Designing a minibinder for FMN reductase

The target is FMN reductase from Actinomycetes.

Target sequence: MSTAVVVGNPRPASRTLAAATLLAGQLTGTTPDPVVDLATVGAGLLELDDPGTGRLVEQVEQADVVVFACPTYKGTYTGLLKLFLDRFEARPRPALAVPLMLGAGPGHSLAAELTLRPVLAELGFTTVRGLYVLDSQHDDPAAHAAWLEQVRPVVSALHRSGASA

Starting binder sequence: GLKDFVKEVVEIYEKAQKDPSVADQFFAIVDDAYMKHDFGGEFSEEEQKKIDKVNAKSADQVDKGVPKKEAMDDLVKDFKEAAQ

In silico complex, binder last:
Amino acid sequence: MSTAVVVGNPRPASRTLAAATLLAGQLTGTTPDPVVDLATVGAGLLELDDPGTGRLVEQVEQADVVVFACPTYKGTYTGLLKLFLDRFEARPRPALAVPLMLGAGPGHSLAAELTLRPVLAELGFTTVRGLYVLDSQHDDPAAHAAWLEQVRPVVSALHRSGASA
Amino acid sequence: GLKDFVKEVVEIYEKAQKDPSVADQFFAIVDDAYMKHDFGGEFSEEEQKKIDKVNAKSADQVDKGVPKKEAMDDLVKDFKEAAQ
């Protein structure tokens, strides 16, 4: 089962990237590929026909599971992540999308579920409930434990269903 | 830095005493204020560790259902102590 990671933090090599990479490994037991750190993609995200960005979209679309991650800005996902998401056509997809958001404190704990998950569903991904992680927990696998307990059966069921199709 | 951020947290807390809409959104407004200062690069590594500790306690209190007023009071107290 393949996993991609997409990170919409304006700073490269962020705590968000660390959390997303950790979560991807916990879900599948494998190293994510591709790992798309959008801070490093640059101005191509602003150009609708940029072939480099288009190739990243195609690679991400081919994964079985995609972790979409960003910090929480003003209660919602980052504009940087949205620029990348806008490059996907809205159509039914076999891939599972995992919404992950990091925040400073408890004020935006519903951000991933209420803001990021709906966008991913609109694009046609099957989605699981959003995961909100404190910035301080970016490298703590225990921070994901309760969420993983709920989500692994869904991931396993969708993988078996997708594999037989 | 941390002292400037905490001064803003105290101002938000004082507004919350007078305005129920600020009180209702207190934690979100504080988190937004933190992100403003963090985006500006205002915190050292040491200051960030202090902030993370205060925020982790706050999130735990909220998760455990500590009454909102008590959680607000504790957050302000803990940030003031961190800035000393």

All structures and binding outcomes described here are computed predictions, and none has been measured in an experiment.

The first variant makes the edits N55S/V62N in the starting binder, which is the initial parent, and its predicted binding is much weaker. In the parent's helix 3, N55 hydrogen-bonds to the backbone of target A104 and packs against A104 and G105, while binder V62 rests on target P106. The variant cannot be placed reliably on the target. Shortening one side chain and making the other polar may loosen the hold on this target loop, but the two effects cannot be separated.

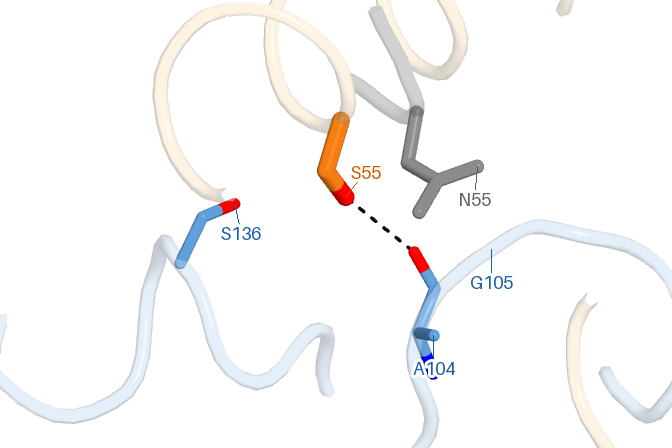
N55S near target A104, G105 and S136, with the old side chain in gray, the new one in orange and target residues in blue. Throughout, dashed lines are the polar contacts of just the one model drawn; the description keeps to bonds found in a majority of the models.

F39Y, in helix 2, weakens predicted binding. The tyrosine keeps the backbone hydrogen bond to target R11 and adds packing against target P10 and Y73. Elsewhere, however, binder N55 loses its hydrogen bond to target A104 and its contact with G105. Accommodating the extra hydroxyl may shift the binder enough to outweigh the local gain.

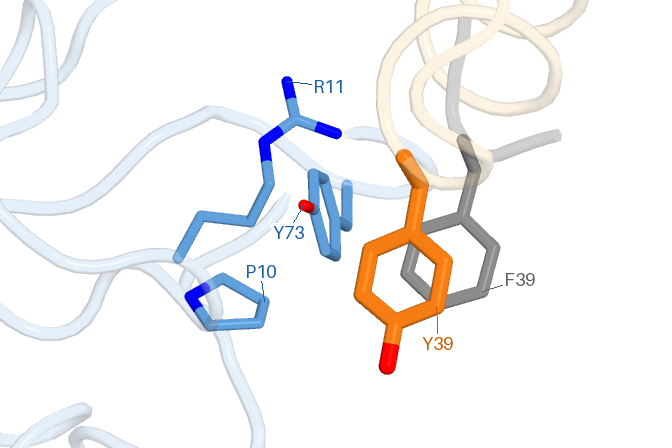
F39Y beside target P10, R11 and Y73.

With F27V, also in helix 2, predicted binding is much weaker. Both side chains pack against target P106, so the contacts alone do not explain the drop. Aromatic rings often stack well on proline, and a small, branched valine may offer a poorer surface.

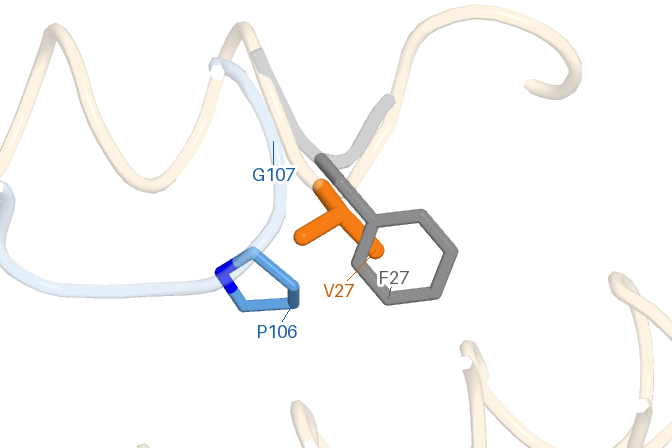
F27V beside target P106 and G107.

F27A/N55G gives much weaker predicted binding. The edits remove both the ring that meets target P106 and the amide that bonds to target A104, and no dependable binding arrangement emerges. Glycine also tends to destabilize helices, so lost contacts and a looser helix 3 could both contribute.

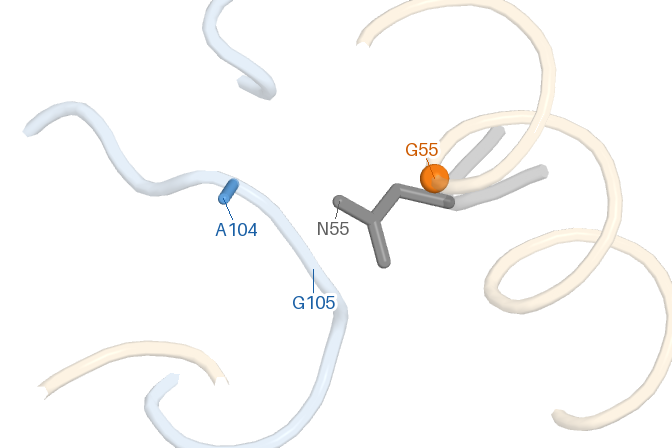
N55G near target A104 and G105.

Predicted binding is much weaker for F27T. Where phenylalanine packs against target P106, threonine only grazes P106 and G107. Together with the valine result, this suggests that a short, beta-branched side chain covers the proline poorly, whether or not it is polar.

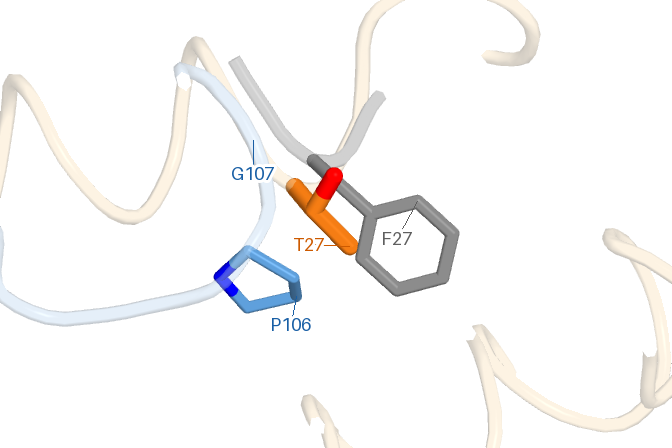
F27T next to target P106 and G107.

N55F strengthens predicted binding and becomes the new parent. Phenylalanine cannot make the hydrogen bond to target A104, but it still lies against A104 and G105. Alanine and glycine leave the loop's backbone accessible, and a broad ring may cover it well enough to compensate. The gain comes even though binder F27 eases away from target P106.

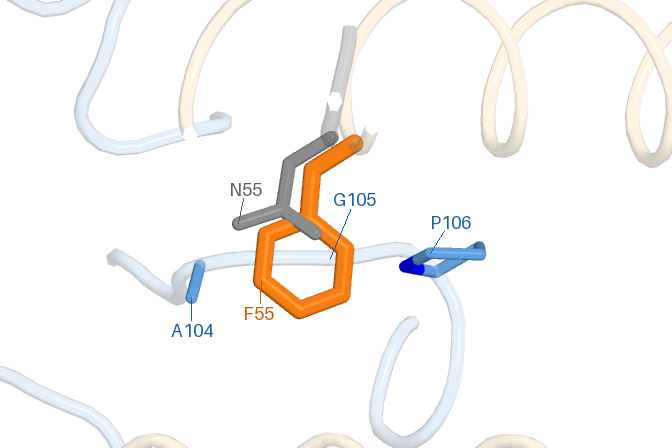
N55F with target A104, G105 and P106.

F27L/V62I leaves predicted binding about the same, and the parent stays. Leucine only brushes target P106 and G107, as F27 now does, and isoleucine takes over valine's contact with P106. Binder D52 loses its salt bridge to target R15 with no evident net cost. Both replacements are sizeable and hydrophobic, which may be why the pair is tolerated.

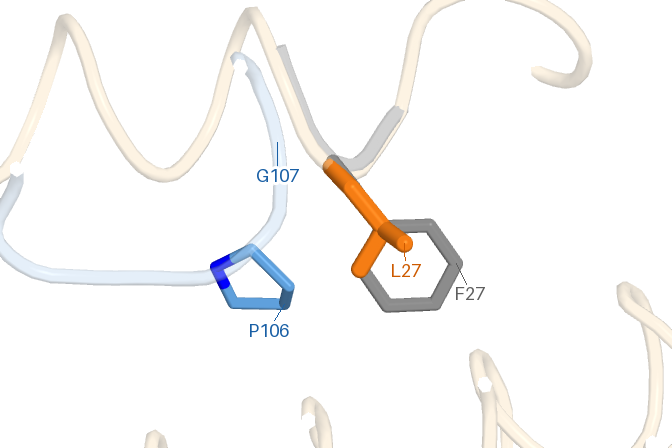
F27L near target P106 and G107.

A28S, in helix 2, makes predicted binding weaker. Alanine sits at the fringe of target G107 and H108, whereas serine packs against G107, and binder D31 gains a contact with target H108. These added contacts do not account for the result. One possibility is that the hydroxyl gives up water without finding a hydrogen-bond partner on the target.

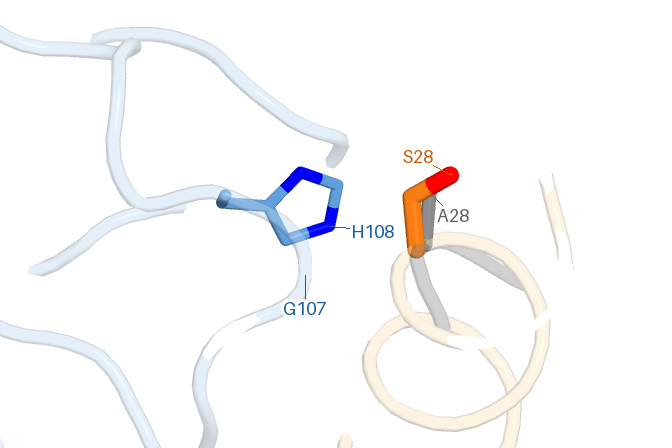
A28S beside target G107 and H108.

For A28D/F55V, predicted binding is much weaker. The new aspartate packs against target H108, while valine hardly reaches target A104 and leaves G105. The contacts of helix 2 also rearrange: binder D31 loses its packing on target G105 and its hydrogen bond to the G107 backbone, and binder D32 trades target H108 for the backbone of K74. Crowding another negative charge near these aspartates and shrinking residue 55 are both plausible causes.

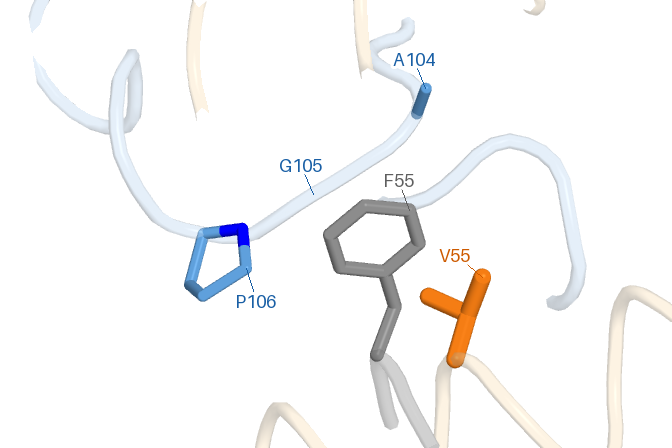
F55V with target A104, G105 and P106.

D31S/F55V has much weaker predicted binding too. In the parent, D31 lies against target G105 and hydrogen-bonds to the G107 backbone, while binder F55 covers target A104 and G105. Both replacements are shorter and may fail to reach the loop, though the variant's placement is too uncertain to tell. Valine at 55 has come only with other edits, so its own share is unknown.

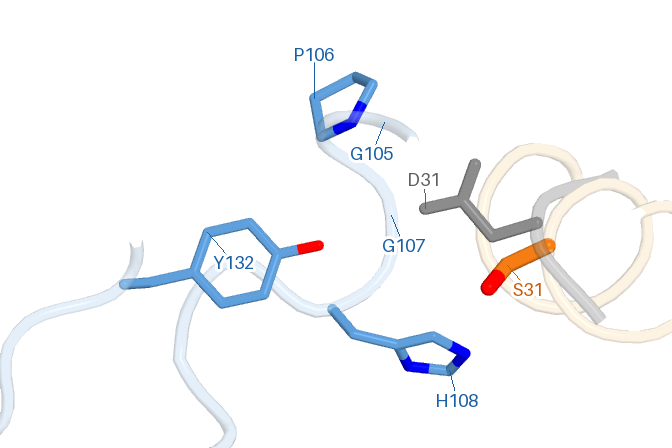
D31S near target G105, P106, G107 and H108, with the variant laid onto the parent's pose.

The pair A28M/D31L greatly weakens predicted binding, and the modelled complex is again unreliable. A leucine side chain cannot replace the hydrogen bond from binder D31 to the backbone of target G107, and methionine adds bulk beside target G107 and H108. Either an unpartnered backbone group or crowding could be responsible.

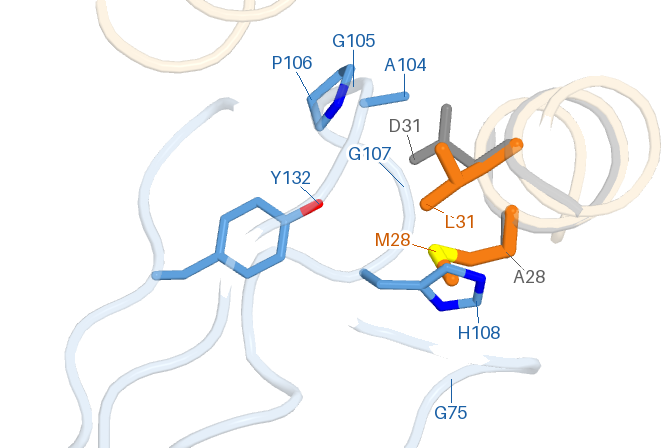
A28M/D31L laid onto the parent's pose, near target G105, G107, H108 and Y132.

With D31E/M35R, predicted binding is stronger, and both edits pass into the parent. The longer glutamate keeps the bond to target G107, adds one to the G105 backbone and packs against A104. Farther along helix 2, methionine only rested on target Y73. Arginine keeps that contact, touches target P71, hydrogen-bonds to the backbones of T72 and L102, and forms a salt bridge with D135, although it comes close to the like charge of target R15. Binder F27 also regains target P106, and binder F39 meets target P10. Long polar side chains seem suited to reaching these backbone groups, but this variant cannot divide the credit.

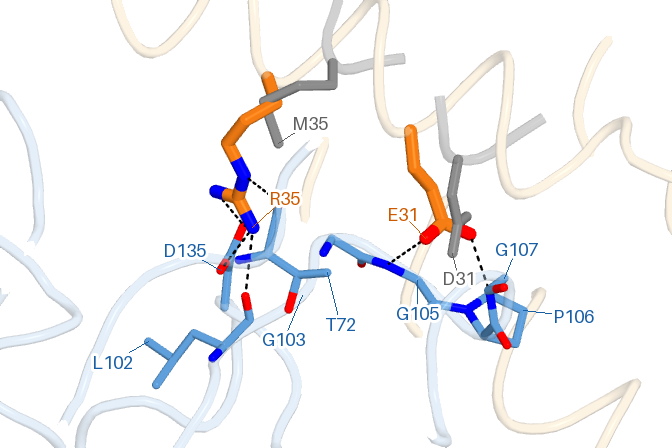
D31E/M35R among target T72, L102, A104, G105, G107 and D135.

V62R results in weaker predicted binding. Arginine still packs against target P106, and binder D32 gains a salt bridge with target K74. However, binder F27 loses its packing on the proline, and binder E31 loses both its hydrogen bond and its packing with target G105. A long, charged residue at 62 may disturb the way this loop sits against the helices.

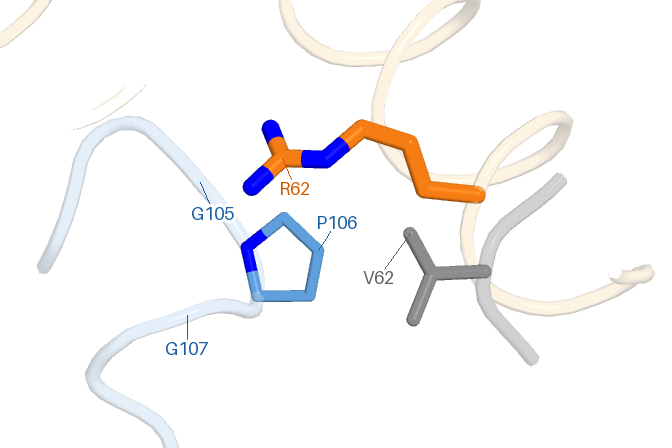
V62R beside target G105, P106 and G107.

Predicted binding is weaker with F27M/E31Q. Methionine maintains contact with target P106. Glutamine bonds to the backbone of target G105 and P106, giving up the G107 bond and the A104 packing. Binder D32 exchanges its hydrogen bond to target H108 for a salt bridge with K74. The loop may prefer a carboxylate at 31, though losing the ring at 27 could matter as much.

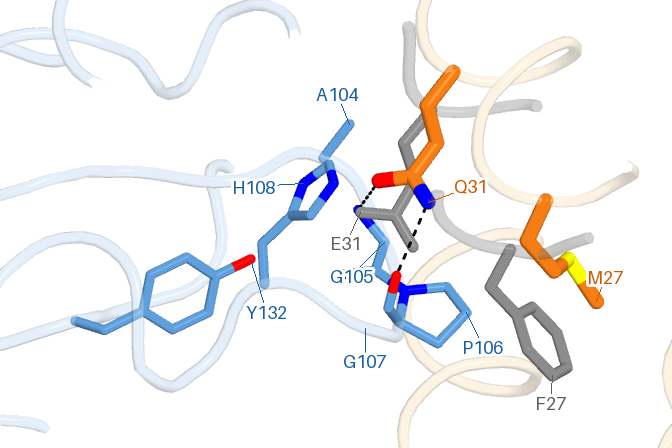
F27M/E31Q with target A104, G105, P106, G107 and H108.

R35M/G41E leaves predicted binding essentially unchanged and is not carried forward. Methionine retains only the packing on target Y73, without arginine's hydrogen bonds or salt bridge. Residue 41, in a binder loop, just skims target R11 before and after. This suggests that arginine's polar contacts bring little net benefit, perhaps because burying a charge is costly, and that D31E supplied much of the earlier gain. Compensation by G41E cannot be excluded.

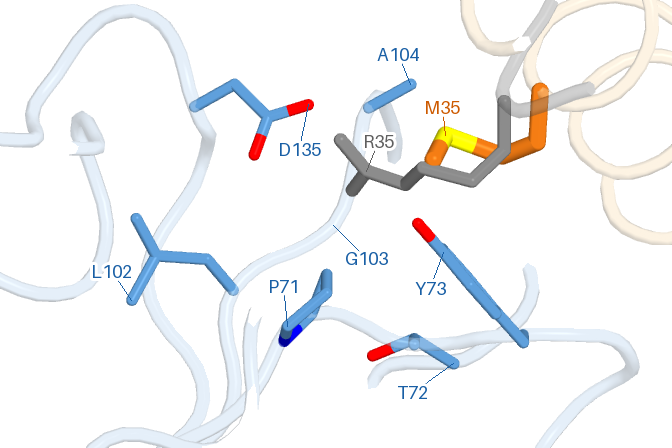
R35M among target P71, T72, Y73, L102 and D135.

F55N/A59M yields stronger predicted binding and becomes the parent. Asparagine restores the hydrogen bond to the backbone of target A104. One turn along helix 3, methionine keeps alanine's contacts with target P106 and L134 and extends to G105 and Y132. Binder E31 loses its bond to target G105 but now bonds to both the backbone and side chain of target H108, which binder D32 releases. Since phenylalanine earlier outperformed asparagine at 55, methionine filling a hydrophobic space is an attractive explanation, but the edits may depend on each other.

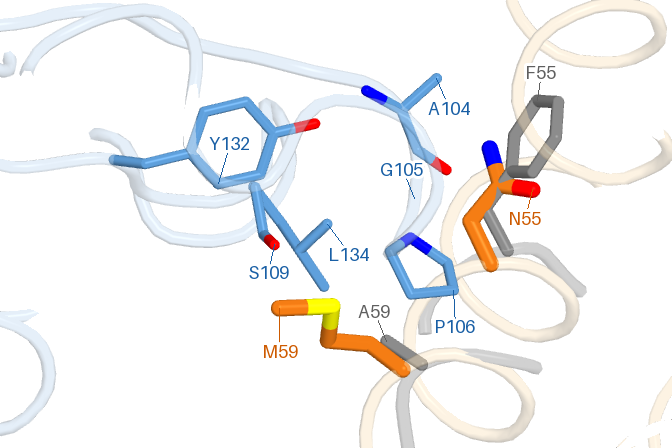
F55N/A59M with target A104, G105, P106, Y132 and L134.

E31Q/R35Y makes predicted binding much weaker. Glutamine keeps the bond to target G107 and adds one to Y132, but loses those to H108. Tyrosine packs against target Y73, G103 and A104 and bonds to the A104 backbone, while giving up the bonds to T72 and L102 and reducing the D135 salt bridge to a hydrogen bond. Binder M59 also slips off target G105. Neutralizing residue 31 or fitting a rigid ring at 35 could each be costly, despite the new contacts.

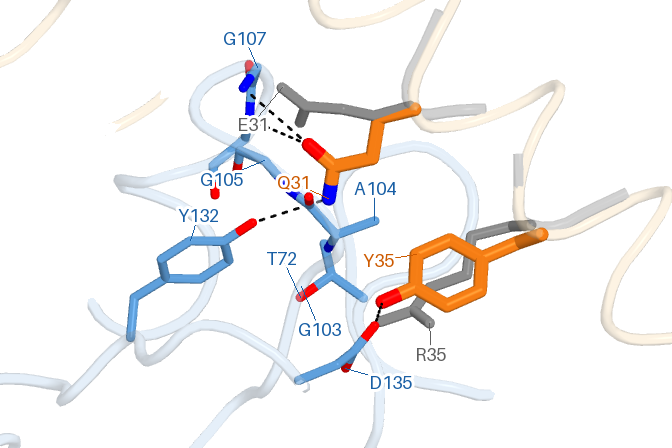
E31Q/R35Y among target T72, A104, G107, H108, Y132 and D135.

The best design overall carries D31E/M35R/A59M, with position 55 back at its original asparagine. Its predicted binding is much stronger than that of the starting binder, and its interface is modelled with confidence.

Final binder sequence: GLKDFVKEVVEIYEKAQKDPSVADQFFAIVEDAYRKHDFGGEFSEEEQKKIDKVNAKSMDQVDKGVPKKEAMDDLVKDFKEAAQ

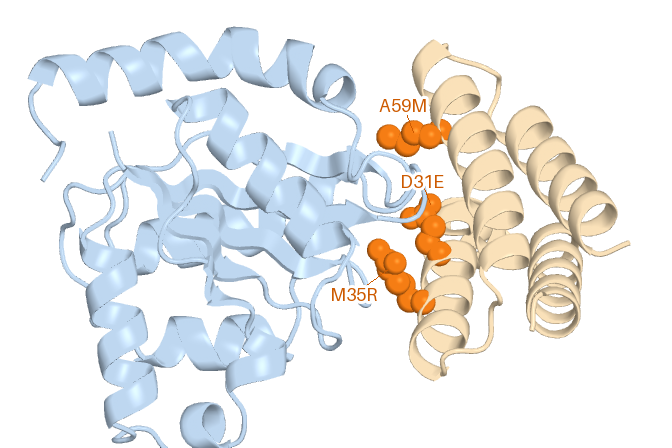
The whole final complex, with the target in pale blue, the binder in pale orange and the D31E/M35R/A59M side chains as orange spheres.

The predictions favor a binder whose helices 2 and 3 hold the target loop from A104 to H108, offering polar partners to its backbone and hydrophobic cover to P106. At binder position 31 they favor a carboxylate, with glutamate reaching target G107 and H108 in the best design. Every variant with serine, leucine or glutamine there has weaker predicted binding, although each carries a second edit. Around the proline, the favored binder residues are a large hydrophobic one such as phenylalanine at 27, valine or perhaps isoleucine at 62, and methionine at 59, which also reaches target Y132 and L134. Binder position 55 can meet target A104 with a phenylalanine ring or, alongside M59, with an asparagine hydrogen bond.

Beyond this loop, binder position 35 suits a long, flexible side chain against target Y73, and both arginine and methionine appear acceptable. The best design also keeps the backbone bonds from binder D38 and F39 to target R11, binder Y34 against target A104, and the salt bridge from binder D52 to target R15, though positions 34, 38 and 52 are never varied.

The predictions argue against valine or threonine at binder position 27, serine at 28, tyrosine at 39 and arginine at 62, and, on the less direct evidence of paired edits, against small residues at 55. Above all, they favor keeping the target loop closely fitted over simply adding contacts.